# Mutating a minibinder against a Methanospirillum protein adenylyltransferase

Target, protein adenylyltransferase from Methanospirillum: MTSAIKSEEIFSTLHHSLNVVKERYHVDKLALFGSRARGDAHDDSDIDILVDFAPGADLLDLSGLKLYYEDIFGRTVDVVPRRAIRQELREAILADAIEI

Starting binder: RSIEKQYKYFQEFLDRGEFSEEFLARSRERFEELRREIEREAERSFSGEERREYEELREEVEEIIARLEEALERMRRQ

The predicted pose of the binder on its target:
Amino acid sequence: MTSAIKSEEIFSTLHHSLNVVKERYHVDKLALFGSRARGDAHDDSDIDILVDFAPGADLLDLSGLKLYYEDIFGRTVDVVPRRAIRQELREAILADAIEI
Amino acid sequence: RSIEKQYKYFQEFLDRGEFSEEFLARSRERFEELRREIEREAERSFSGEERREYEELREEVEEIIARLEEALERMRRQ
């Protein structure tokens, strides 16, 4: 049984889970970036999520959000806070990002 | 579950990006609270094996706290 997933399914899942993660992990906004946002991903590609956290978030919220989506998608999910993007990567990541 | 798995993720997150001083300080405070809770649970354990497991968890959490303190100090020098 493969864990392959289509990007359209990823978008749908992120959209429908937004209220849960806002309450549980201090999330303000989510965006998809990387190969899934560019449209050049394979069905088994990693999932790259950009997050804007609400005030009061901490490292447990970040780790929890990552594990939450990894359980749902059954594959590696890379969760990157917007405020933690290294400067040299910022332009590339934001150029690809598709807001949920 | 699995603090060992979360510990690996914490290390990766700390290495990957620039976090605000406030975020790092809040995180350190939360892990200090977790350490104290683990110590209380270890003292309440009736099993030597269970107590040993809590002590190992405490050591992992203390390592994370040390990494957070290092990150805070580096942030403040910038």

All structures and binding changes here are computational predictions, and none has been confirmed by measurement.

## Round 1: E18K, F19V

Both mutations sit in the binder loop after helix 1. E18 makes a backbone-to-backbone hydrogen bond with target A84, and F19 rests against the same alanine. The variant is predicted to bind worse than the starting design, which remains the current lead.

No reliable pose emerges. Valine may be too small to replace the ring, or the charge reversal may be unwelcome.

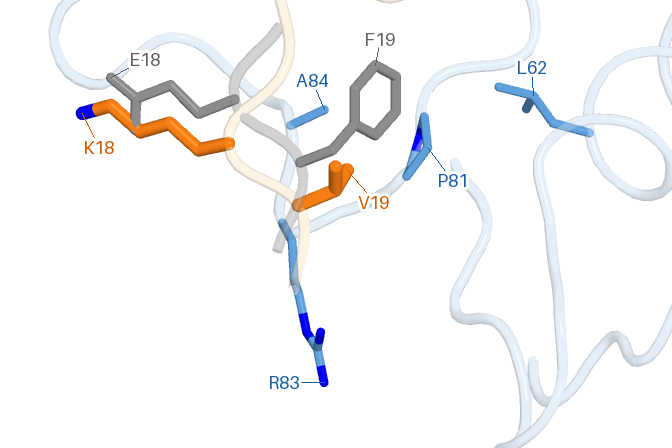
E18K and F19V, with old side chains in gray, new ones in orange, and target L62, P81, R83 and A84 in blue. Only one of the repeated predictions is pictured each time, with dashes for its possible hydrogen bonds; only those that persist from model to model count as bonds in the text.

## Round 2: D15E, F23M

D15, on helix 1, hydrogen-bonds through its backbone to target R86, while F23, on helix 2, covers target A57, D58 and L59. After these mutations, the binder is expected to hold on more loosely than the current lead.

The complex is too uncertain to read. Since glutamate keeps both the backbone and the charge, the lost ring is the likelier cause.

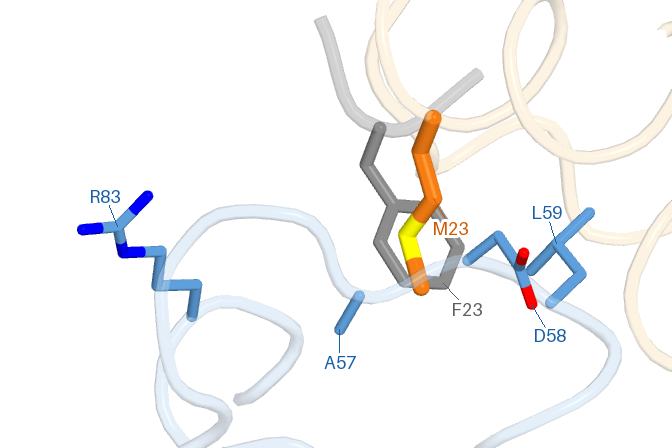
F23M beside target A57, D58, L59 and R83.

## Round 3: F10S, F19Y, F23L, F31L

Binder F10, F23 and F31 converge on target L59 from helices 1 and 2, and F19 touches target A84. Predicted recognition of the target is poorer than in the current lead.

Again there is no trustworthy pose, but shrinking so many side chains around one leucine plausibly dismantles its hydrophobic socket.

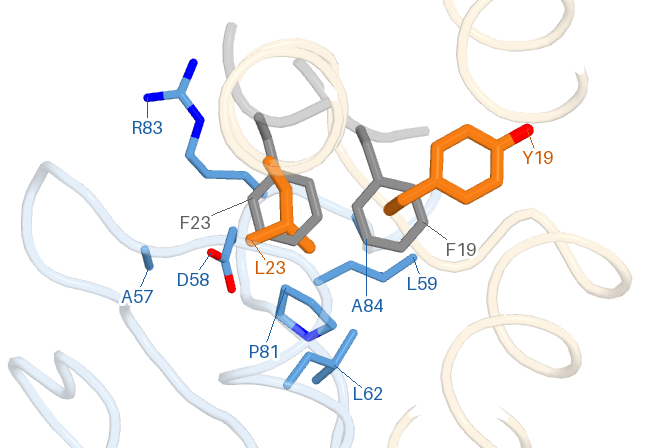
F23L and F19Y with target A57, D58, L59, P81 and A84.

## Round 4: G17F, R30A

G17, in the loop, only grazes target A84. R30, on helix 2, lies against target D58 and L60 and forms a salt bridge with the aspartate. Binding is expected to increase greatly, and this variant becomes the current lead.

F17 spreads over target L62, V80, P81 and A84, while binder E18 settles against target R86 and binder F19 reaches target L59. A30 gives up the salt bridge and makes little contact. Burying a nonpolar patch that glycine left open is the probable gain, though the two mutations are not tested apart.

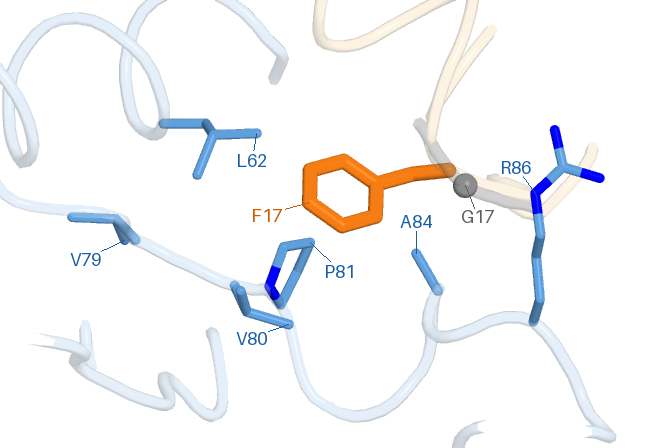
G17F among target L62, V80, P81 and A84.

## Round 5: Q6L, E18D

Q6, on helix 1, hydrogen-bonds to target S63 and leans on L67. E18 pairs with the backbone of target A84 and forms a salt bridge with R86. Modelled binding trails that of the current lead.

D18 preserves those interactions, whereas L6 keeps only target L67. Losing the bond to S63 may matter in this background, where the neighbouring binder F10 cannot supply another.

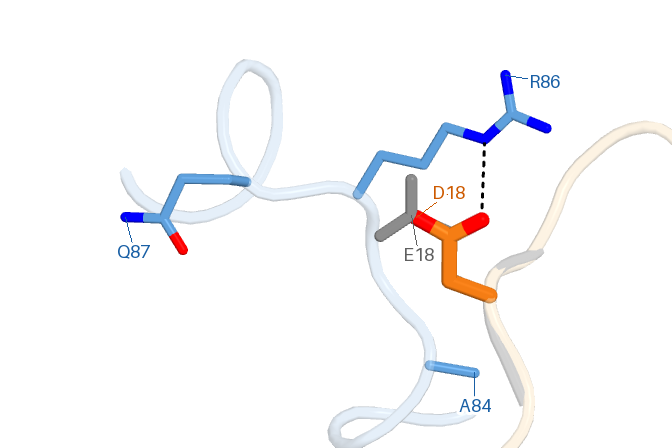
E18D next to target A84, R86 and Q87.

## Round 6: F10Q, F13L, R16Y, E18A

On helix 1, F10 contacts target L59, L60 and S63, and F13 contacts L59, L62, S63 and K66. R16 and E18 form salt bridges with target D78 and R86, respectively. The variant is predicted to bind far worse than the current lead.

Neither Q10 nor L13 keeps a stable contact, and Y16 and A18 retain only backbone hydrogen bonds. The combined loss of packing and charge pairing probably explains the drop.

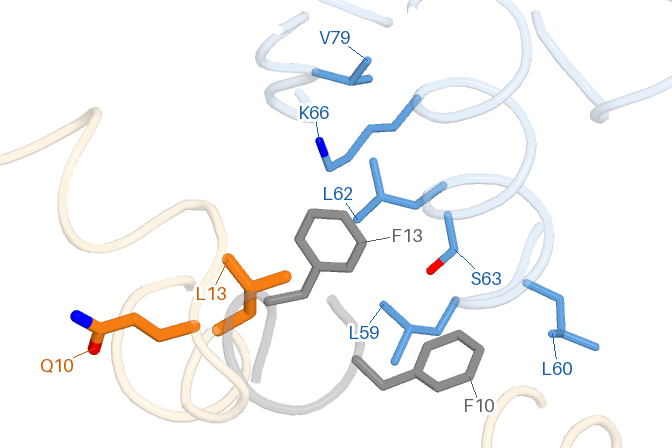
F13L and F10Q with target L59, L60, L62, S63 and K66.

## Round 7: R16I, S27Q

R16 pairs with target D78, and S27, on helix 2, hydrogen-bonds to the backbone of target L59. With both replaced, the modelled grip is much looser than the current lead's.

Q27 keeps the hydrogen bond and adds packing on target D58 and L59, but I16 cannot form the salt bridge. Binder F13 and L14 also slip off L59, and binder E18 approaches the like-charged target E88. The missing charge or the bulkier glutamine could be shifting the binder.

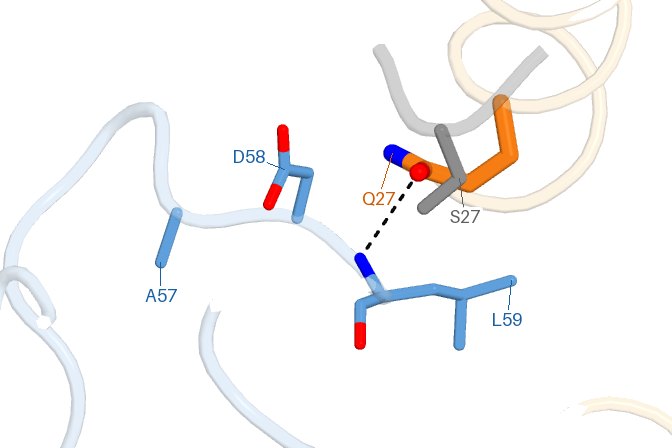
S27Q alongside target A57, D58 and L59.

## Round 8: R26H, A30Q

On helix 2, R26 lies over target G56 and hydrogen-bonds to the backbone of A57, while A30 brushes target D58 and L60. Predicted recognition is about equal to that of the current lead, which is kept.

H26 loses the hydrogen bond but touches target G56 and D58, and Q30 remains as peripheral as alanine. This edge of the interface seems permissive.

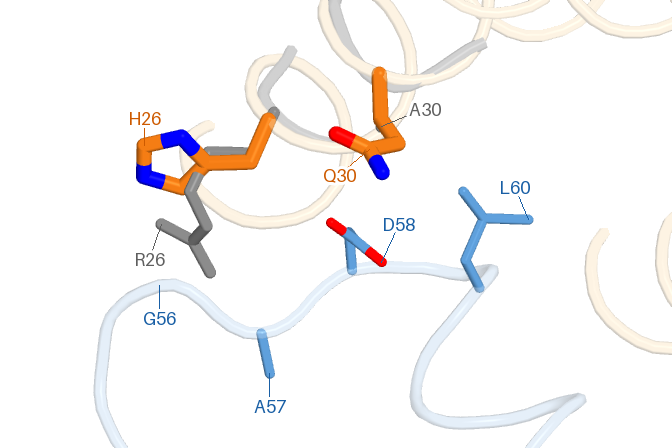
R26H and A30Q near target G56, A57, D58 and L60.

## Round 9: S2T, K5Q, Q6V, F23L

Early in helix 1, S2 skims target L67, K5 and Q6 rest on it, and Q6 also bonds to target S63. F23 covers target A57 through L59. Binding is expected to fall sharply relative to the current lead.

T2 makes no lasting contact, Q5 stays on target L67, and V6 touches S63 without a hydrogen bond. L23 reaches only target L59, and binder F10 and F13 lose some packing. The interface appears to erode along both helices.

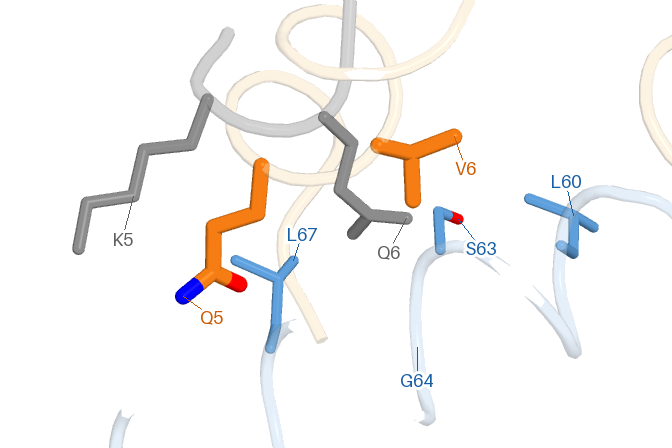
Q6V and K5Q with target L60, S63, G64 and L67.

## Round 10: F10M, F17R, R26K, A30F

F10 sits on target L59, L60 and S63, and F17 fills the patch around target V80. R26 and A30 border the target stretch from G56 to L60. Computed binding falls far behind that of the current lead.

The binder cannot be placed with confidence. A charged arginine on the nonpolar patch is a reasonable suspect, but the other mutations may contribute.

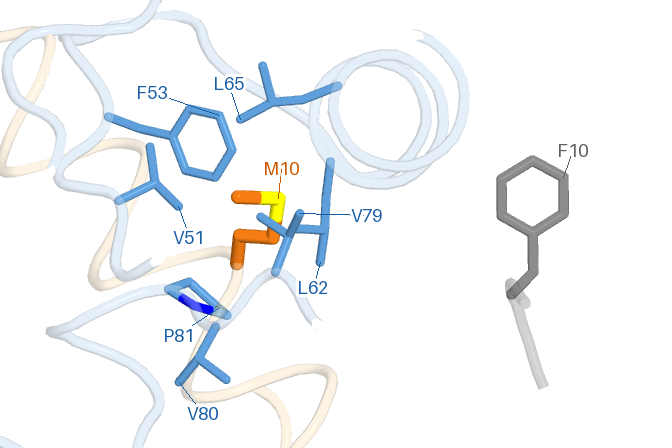
F10M, with the variant superposed on the earlier design's pose, and target residues including L62, V79, V80 and P81.

## Round 11: F17V, E18Y

In the loop, F17 contacts target L62, V80, P81 and A84, and E18 engages target A84 and R86. The variant is predicted to bind much worse than the current lead.

There is no dependable pose to inspect. Chemically, valine should cover less of the patch, and tyrosine cannot replace a salt bridge.

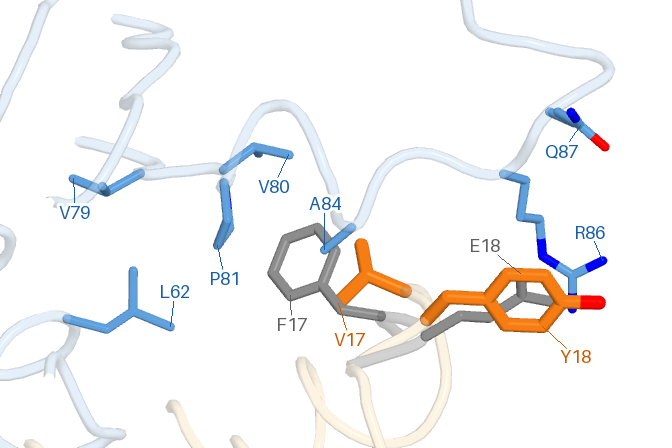
F17V and E18Y with target L62, V80, P81, A84 and R86.

## Round 12: F10N, E33A

F10 lies against target L59, L60 and S63, whereas E33, on helix 2, has no persistent partner on the target. The binder is expected to hold on about as tightly as the current lead, so neither mutation is kept.

N10 still touches target L59 and now hydrogen-bonds to S63. That bond may offset the lost ring, although packing also shifts elsewhere.

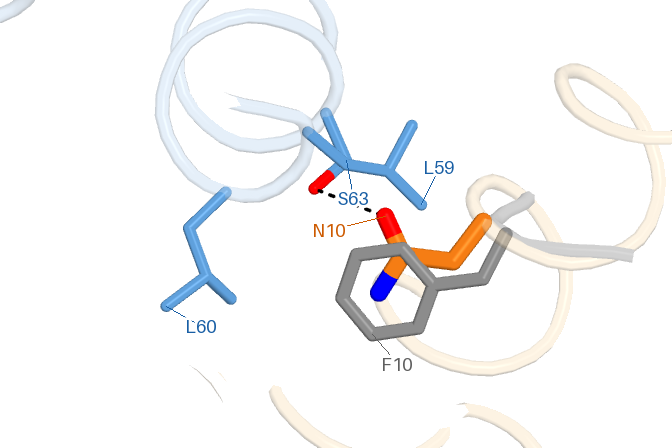
F10N beside target L59, L60 and S63.

## Round 13: D15S, R26Y

D15 bonds through its backbone to target R86, and R26 contacts target G56 and A57. Modelled recognition roughly matches that of the current lead, which stays.

S15 keeps the bond, as a main-chain interaction allows. Y26 rests on target G56 without bonding to A57, again suggesting that this hydrogen bond is dispensable.

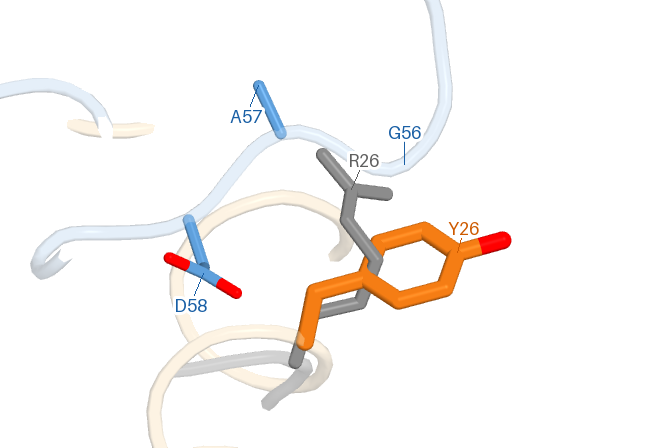
R26Y near target G56, A57 and D58.

## Round 14: F10L, R16Y, F17V, A30R

F10 touches target L59, L60 and S63, R16 pairs with target D78, F17 covers the patch around target V80, and A30 just reaches target D58 and L60. Binding is expected to decrease steeply from the current lead's.

L10 keeps target L59 and S63, but Y16 loses D78 and V17 reaches only A84. R30 restores the original salt bridge to target D58, which apparently cannot make up for those losses.

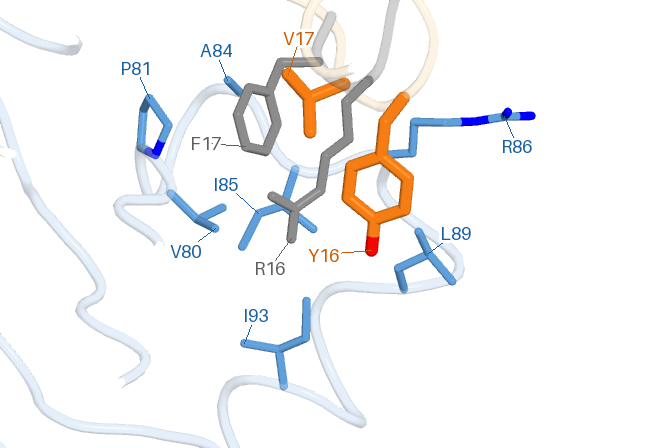
F17V and R16Y with target V80, P81, A84, I85 and R86.

## Round 15: Q6L, F10N, E18D, E70R

Q6 hydrogen-bonds to target S63, F10 rests on target L59, L60 and S63, and E18 engages target A84 and R86. The binder's own E70, on helix 3, makes no stable target contact. Predicted binding surpasses that of the current lead, and all four mutations are carried forward.

L6 only grazes the target, N10 touches target L59 and bonds to S63, D18 keeps the loop interactions, and R70 stays uninvolved. Binder Y9 gains packing on target E70, and binder F19 on target P81.

Q6L and E18D were unfavorable together in round 5, so N10 may compensate by taking over the bond to S63. The contacts do not fully explain the net gain, and no single mutation can be credited.

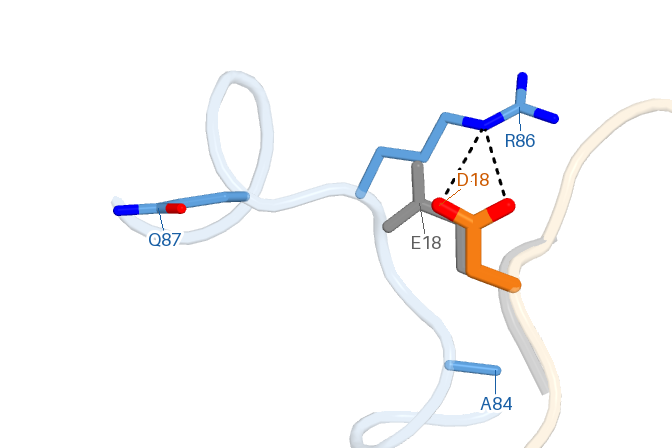
E18D with target A84, R86 and Q87.

## Round 16: D15L, L68F

D15 makes its backbone bond to target R86, and L68, on helix 3, scarcely reaches target L59. The variant is predicted to bind far worse than the current lead.

L15 keeps the bond and F68 meets target L59, while binder L34 loses target L60 and binder L6 gains it. These small changes hardly account for the result; perhaps the larger ring disturbs the binder's own helical packing.

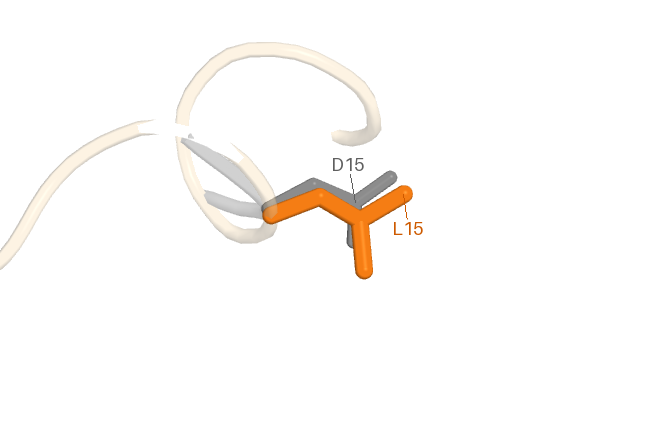
D15L, with no target residue near enough to be drawn.

## Round 17: N10S, D15E, F17A, D18E

N10 contacts target L59 and S63, F17 covers target V80, P81 and A84, and D15 and D18 both hold target R86. After these mutations, the modelled hold is much looser than the current lead's.

S10 keeps both partners, but E15 disengages, A17 and E18 merely brush target A84, and binder R16 loses target D78. Glutamate served well at position 18 in earlier leads, so the likelier explanation is that removing the F17 ring unseats the loop.

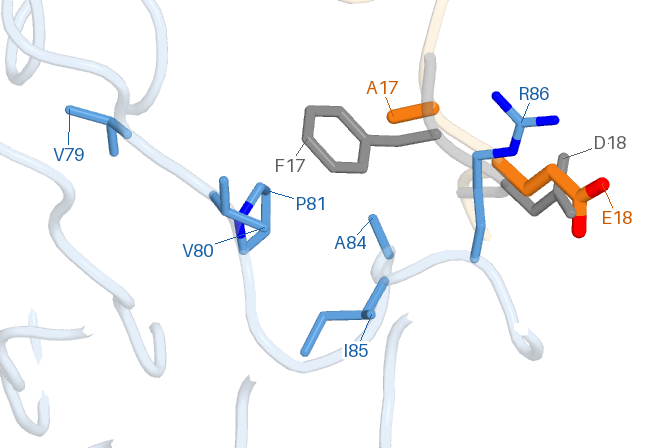
F17A and D18E with target V80, P81, A84 and R86.

## The final design and what the target wants

The best design comes from round 15 and carries Q6L, F10N, G17F, E18D, R30A and E70R. It is predicted to bind far better than the start, with a confidently modelled interface.

Final binder: RSIEKLYKYNQEFLDRFDFSEEFLARSREAFEELRREIEREAERSFSGEERREYEELREEVEEIIARLERALERMRRQ

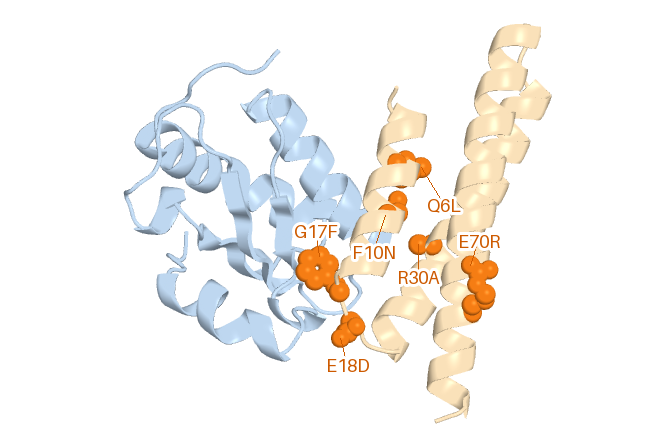
The whole final complex, with the target in pale blue, the binder in pale orange, and side chains that differ from the start as orange spheres.

The predictions favor a large hydrophobic ring at binder position 17, over target V80, P81 and A84. Every variant replacing it with arginine, valine or alanine fares far worse, though always alongside other mutations. They also favor keeping binder F13, F19, F23 and F31 around target L59, with the small S27 bonding to that leucine's backbone.

Among polar contacts, the preferred pattern is arginine at binder position 16 for target D78, an acidic residue at 18 for target R86, and a hydrogen-bonding partner for target S63 at 6 or 10. Binder Y9, never mutated here, adds contacts with target K66, L67 and E70.

Binder positions 26 and 30 look more forgiving, and the salt bridge to target D58 appears optional. The predictions argue against shrinking the central aromatic residues, putting charge on the nonpolar patch, removing the charges at 16 and 18 and, more tentatively, combining leucine at 15 with extra bulk at 68.